# Reshaping an antibody against a DUF7508 protein

The target is a DUF7508 domain-containing protein from unclassified Halobacteriales.

Target sequence: MPLSKRWRDLDRDAVGATPNRYGVVEFGTDGEVESIEVGVVRDTVKDAVAYGDHGQVRWQAAQNRDHAERLAADHRDRH

Starting antibody Fv, with heavy (H:) and light (L:) chains each numbered sequentially: VH: EVQLQQSGPVLVKPGASVKISCKASGYTFTKHSMHWVRQSNGKSLEWIGRISTGSGRRSYKHNFKDKASLTVDKSSSTAYMELHSLTSEDSAVYYCARKPFDYWGQGTTLTVSS VL: QAVVTQESALTTSPGETVTLTCRSSTGALTDIHIVNWVQEKPDHLFTGLIAGTTLRLPGVPARFSGSLIGDKAALTITGAQTEDEAIYFCALLEGSAWVFGGGTKLTVL

All structures and effects on binding here are a model's predictions, plausible but unmeasured.

## Design 1: H:S33I, H:T53K, H:G54R, H:S55R

What do isoleucine in CDR-H1 and three positive charges in CDR-H2 do?

Result: Computed binding is essentially unchanged, so the starting antibody remains the parent. The arginines form salt bridges with target Glu34 and Glu32 (target residues carry no prefix). Position H:33 loses its hydrogen bond to Asp53, possibly offsetting those gains.

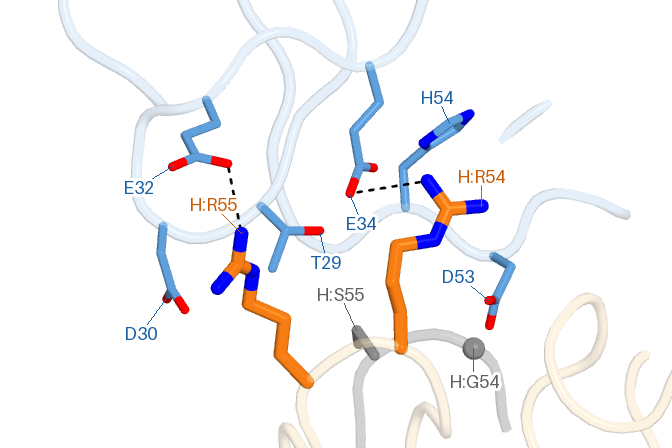
H:S55R and H:G54R near target Glu32 and Glu34, with old side chains gray, new ones orange and target residues blue. In every panel, a dashed line is a polar contact in that particular model; the text goes by what most predictions agree on, which may be fewer bonds.

## Design 2: H:R50W, L:I32M, L:S96T

How do substitutions across CDR-H2, CDR-L1 and CDR-L3 fare?

Result: The calculation disfavors them. In the parent, L:Ile32 rests against Gly16 and Arg42, while the other two positions only graze the target. The variant cannot be placed reliably, leaving the cause unclear.

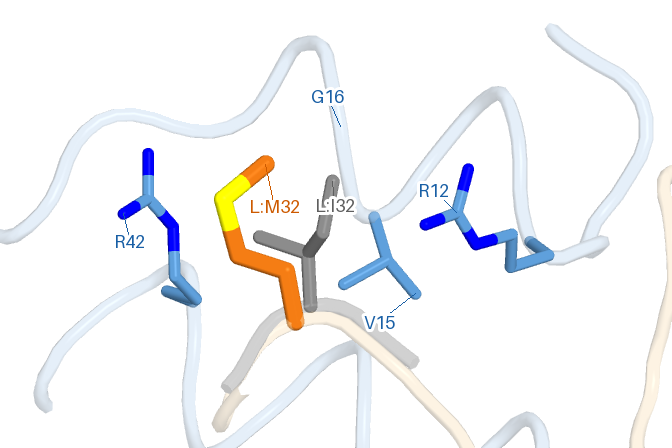
L:I32M near target Gly16 and Arg42.

## Design 3: L:I32T

What if this CDR-L1 isoleucine becomes a smaller, polar threonine?

Result: Computed binding goes up, making this the new parent. L:Thr32 keeps the Gly16 and Arg42 contacts, adds Val15, and hydrogen-bonds to Arg12 through both backbone and side chain. Threonine branches like isoleucine but carries a hydroxyl, which probably suits this partly polar patch.

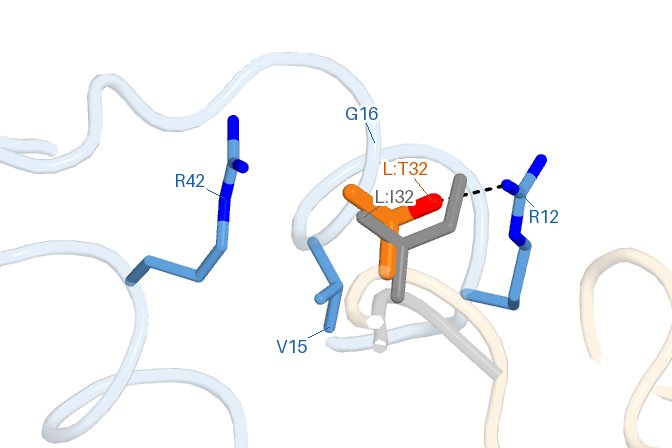
L:I32T with target Arg12, Val15, Gly16 and Arg42.

## Design 4: L:I34A

What does trimming the other CDR-L1 isoleucine do?

Result: It is predicted to weaken binding greatly. The parent's L:Ile34 lies against Lys46, and the alanine variant has no dependable docking position. A methyl group is probably too small to fill that space.

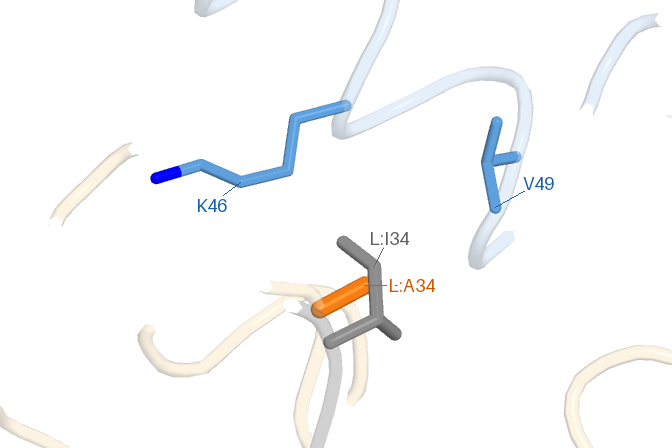
L:I34A near target Lys46 and Val49.

## Design 5: H:S33N, L:I34Y, L:G95F, L:S96D

How does the interface respond to larger side chains in three loops?

Result: Computed binding drops sharply. The parent uses these positions to contact Asp53, Lys46, Arg12 and Asp11, respectively. The new rings may crowd the interface, but without a trustworthy structure no single substitution can be blamed.

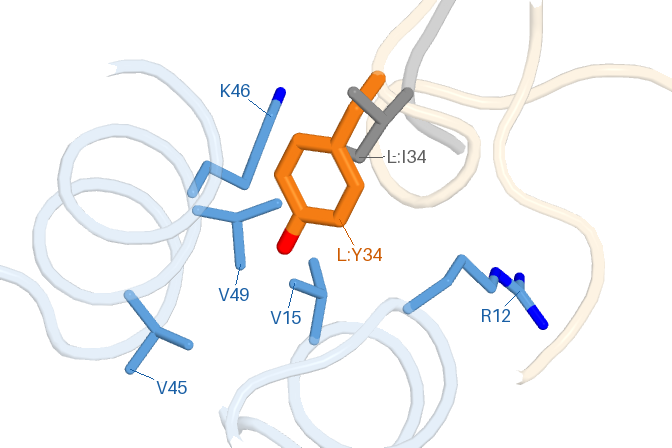
L:I34Y overlaid on the parent's pose, near target Val15, Lys46 and Val49.

## Design 6: H:T30S, H:G54R, L:T32R

What about arginines in CDR-H2 and CDR-L1, with serine in CDR-H1?

Result: The combination is predicted to weaken binding. H:Arg54 pairs with Glu34, and H:Ser30 stays peripheral. L:Arg32 loses threonine's side-chain hydrogen bond to Arg12 and puts positive charge beside Arg42, a plausible source of repulsion.

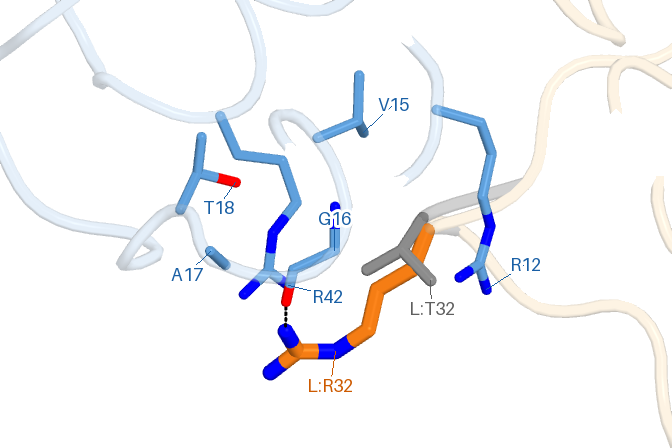
L:T32R with target Arg12, Gly16 and Arg42.

## Design 7: L:L93Y

What happens when tyrosine replaces this CDR-L3 leucine?

Result: Computed binding goes down. Leucine leans on Arg12, whereas tyrosine meets Val49 and Ala50, and the antibody shifts. Despite new contacts elsewhere, H:Lys99 loses its hydrogen bonds to the backbone of Val49 and Gly52, which may explain the cost.

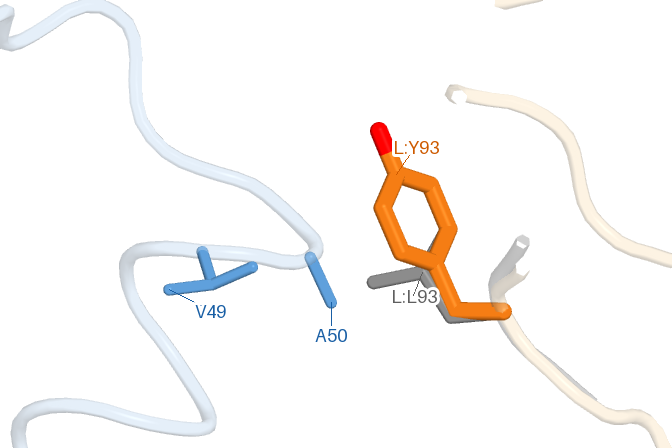
L:L93Y near target Val49 and Ala50, with the parent overlaid on the new pose.

## Design 8: L:D31N, L:T32Y, L:L55I, L:L57R

What comes of changing CDR-L1 and CDR-L2 together?

Result: The calculation strongly disfavors it and yields no reliable complex. The substitutions remove the L:Asp31 charge that pairs with Arg42, the threonine that bonds to Arg12, and two leucines touching Tyr51. Any of these could matter.

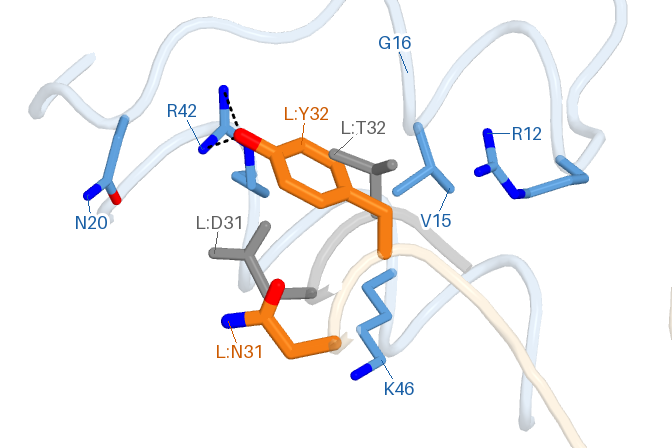
L:T32Y and L:D31N near target Arg12, Arg42 and Lys46.

## Design 9: L:T32Q

How does glutamine, also polar, compare with threonine here?

Result: Computed binding falls steeply, and the docking becomes uncertain. Polarity alone appears insufficient: threonine's compact, branched shape probably helps it fit against Val15 and Gly16 while bonding to Arg12.

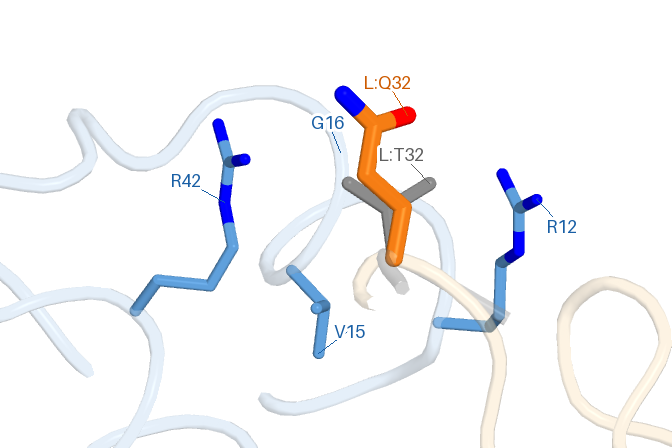
L:T32Q near target Arg12, Val15 and Gly16.

## Design 10: H:S33A, H:G54R, H:K99H

What does one substitution in each heavy-chain CDR do?

Result: The set is predicted to strengthen binding and is carried forward. In CDR-H3, H:His99 hydrogen-bonds to the backbone of Val49 and Ala50, where lysine reached Val49 and Gly52, and still touches Ala50 and Tyr51. H:Ala33 gives up the Asp53 hydrogen bond, H:Arg54 makes little contact, and H:Arg57 gains a salt bridge to Asp9. Histidine may be easier to bury than charged lysine, but its contribution is not isolated.

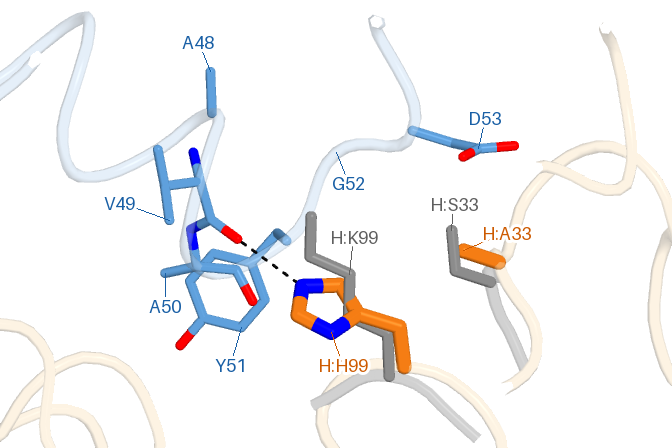
H:K99H and H:S33A with target Val49, Ala50, Tyr51 and Asp53.

## Design 11: H:T30R, H:P100M, L:G95K

How do long side chains fare in CDR-H1, CDR-H3 and CDR-L3?

Result: Computed binding decreases. L:Lys95 forms salt bridges with Asp11 and Asp13, H:Met100 meets Tyr51, and H:Arg30 finds no lasting partner. However, the antibody shifts, and H:His99 loses both hydrogen bonds to the target backbone, perhaps outweighing the gains.

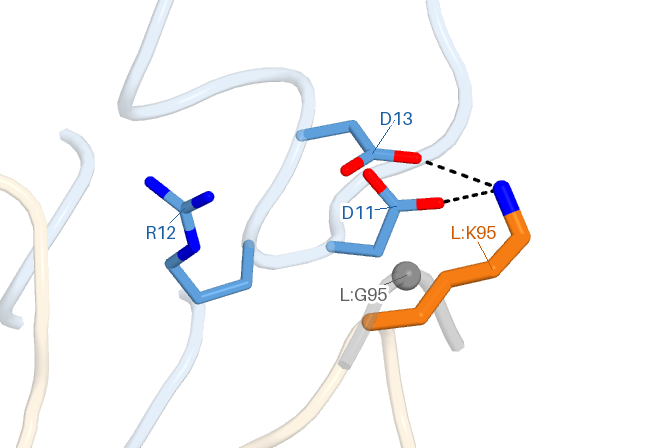
L:G95K with target Asp11, Arg12 and Asp13.

## Design 12: H:R57F, L:L55I, L:L93K

What if CDR-H2 loses a charge, CDR-L3 gains one and CDR-L2 takes isoleucine?

Result: Predicted binding is much weaker, with no credible placement. Phenylalanine cannot reproduce the H:Arg57 salt bridge to Asp9, and lysine replaces a leucine that touches positively charged Arg12. Poor charge matching is one possible explanation.

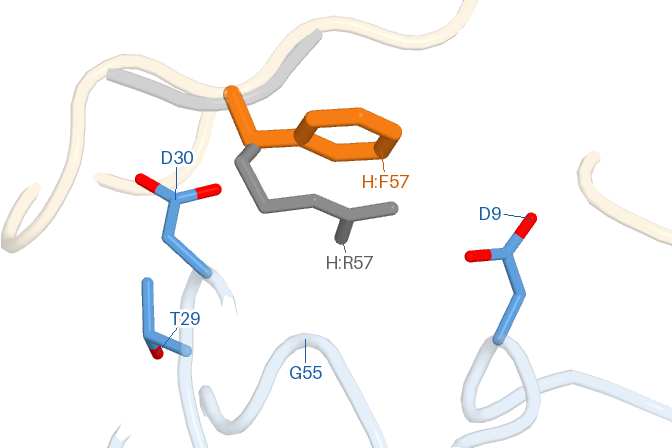
H:R57F overlaid on the parent's pose, near target Asp9, Asp30 and Gly55.

## Design 13: H:T53K, H:H99S, L:G95D, L:S96Y

What follows from altering both CDR3 loops and adding lysine to CDR-H2?

Result: The design is heavily disfavored by the calculation. H:Ser99 bonds to Tyr51 and Asp53 instead of Val49 and Ala50, and L:Asp95 loses glycine's backbone hydrogen bond to Arg12. L:Tyr96 reaches Asp13, while H:Lys53 makes no stable contact. The pose shifts, and the new bonds apparently fail to replace the old.

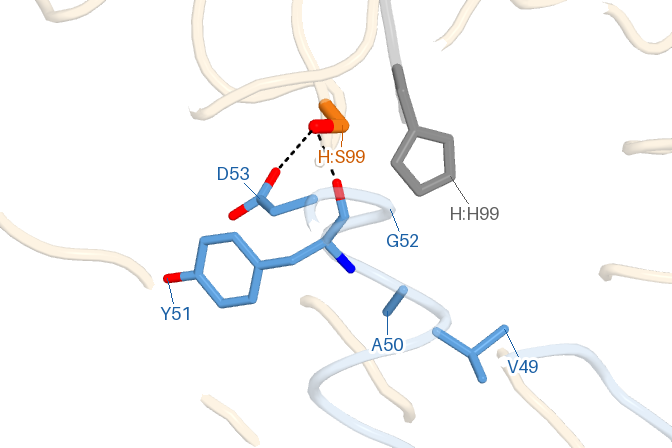
H:H99S with target Val49, Ala50, Tyr51 and Asp53.

## Design 14: L:L55N

How does asparagine compare with leucine in CDR-L2?

Result: The calculation favors it, and it joins the parent. L:Asn55 still rests against Tyr51 and adds a hydrogen bond to it, while H:Pro100 and framework residue L:Ala51 regain contact with that tyrosine. An amide plausibly suits a partner that is both aromatic and polar.

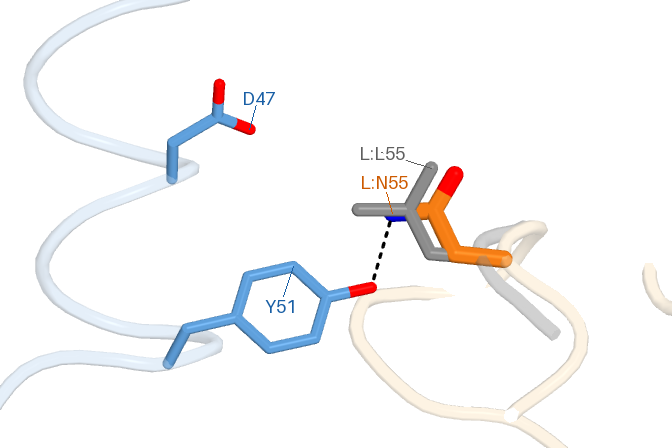
L:L55N with target Asp47 and Tyr51.

## Design 15: H:T53S

Does removing a methyl group from this CDR-H2 residue matter?

Result: Computed binding holds about level, and the parent keeps threonine. Both side chains merely brush Asp53, so there is probably little to gain or lose.

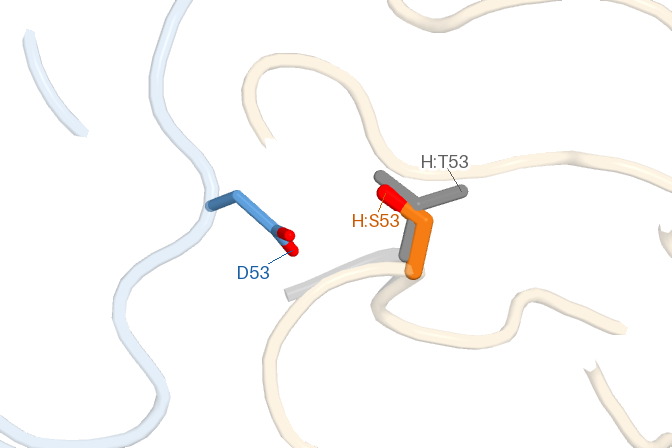
H:T53S near target Asp53.

## Design 16: H:M34I, H:G56D, L:L93Y, L:W98Y

What do two CDR-L3 tyrosines do alongside substitutions in CDR-H1 and CDR-H2?

Result: Computed binding rises, and all four are kept. L:Tyr93 retains leucine's Arg12 contact, adds Asp11 and Val49, and hydrogen-bonds to the Leu10 backbone. H:Arg57 gains bonds to the backbone of Asp53 and His54. L:Tyr98 only grazes Val49, and neither H:Ile34 nor H:Asp56 consistently touches the target.

L:L93Y alone is disfavored in design 7, so context seems to matter. The smaller ring at L:98 may make room, though the other substitutions or the updated parent could also be responsible.

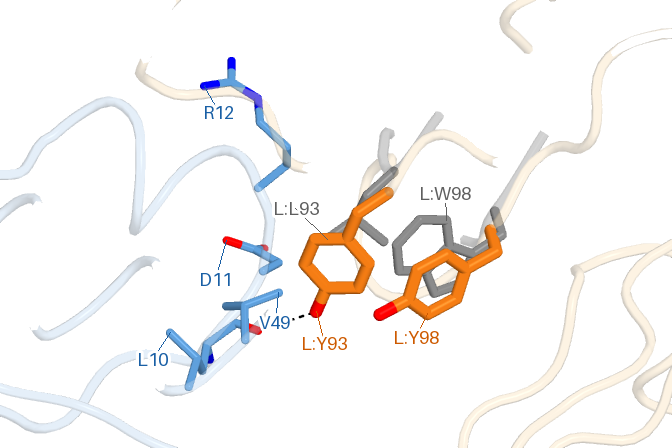
L:L93Y and L:W98Y with target Leu10, Asp11, Arg12 and Val49.

## What this target wants from a binder

Design 16 is the best overall, with far stronger predicted binding than the start. It carries H:S33A, H:M34I, H:G54R, H:G56D, H:K99H, L:I32T, L:L55N, L:L93Y and L:W98Y.

Final sequences: VH: EVQLQQSGPVLVKPGASVKISCKASGYTFTKHAIHWVRQSNGKSLEWIGRISTRSDRRSYKHNFKDKASLTVDKSSSTAYMELHSLTSEDSAVYYCARHPFDYWGQGTTLTVSS VL: QAVVTQESALTTSPGETVTLTCRSSTGALTDTHIVNWVQEKPDHLFTGLIAGTTNRLPGVPARFSGSLIGDKAALTITGAQTEDEAIYFCALYEGSAYVFGGGTKLTVL

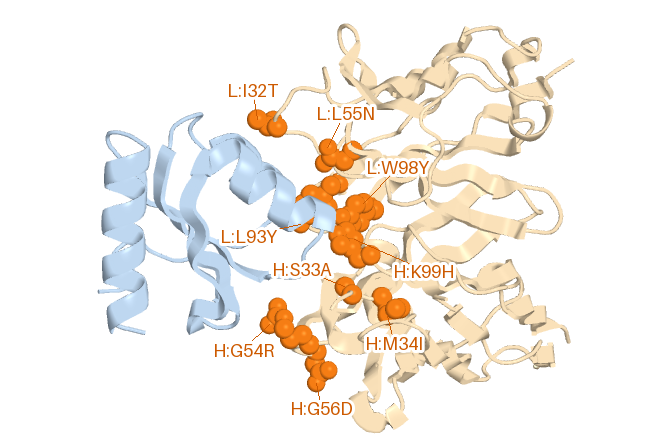
The final complex, with the target pale blue, the binder pale orange and substituted side chains as orange spheres.

Around target Val49 to Tyr51, the predictions favor packing combined with hydrogen bonds: H:His99 reaching the backbone, L:Asn55 and H:Pro100 against Tyr51, and hydrophobic L:Ile34 against Val49 and Ala50.

Around Arg12, they favor compact, polar L:Thr32, the backbone bond from L:Gly95 and, in the final context, L:Tyr93. Complementary charges complete the modelled interface, with L:Asp31 facing Arg42 and H:Arg54 facing Glu34 and Asp53. H:Ser52 and H:Arg57 also hydrogen-bond to Asp53.

The predictions argue against long side chains at L:32, alanine at L:34, and combinations that put positive charge near Arg12 or Arg42. Extra salt bridges are no guarantee of improvement, and every modelled shift that separates H:99 from the Val49 backbone is disfavored.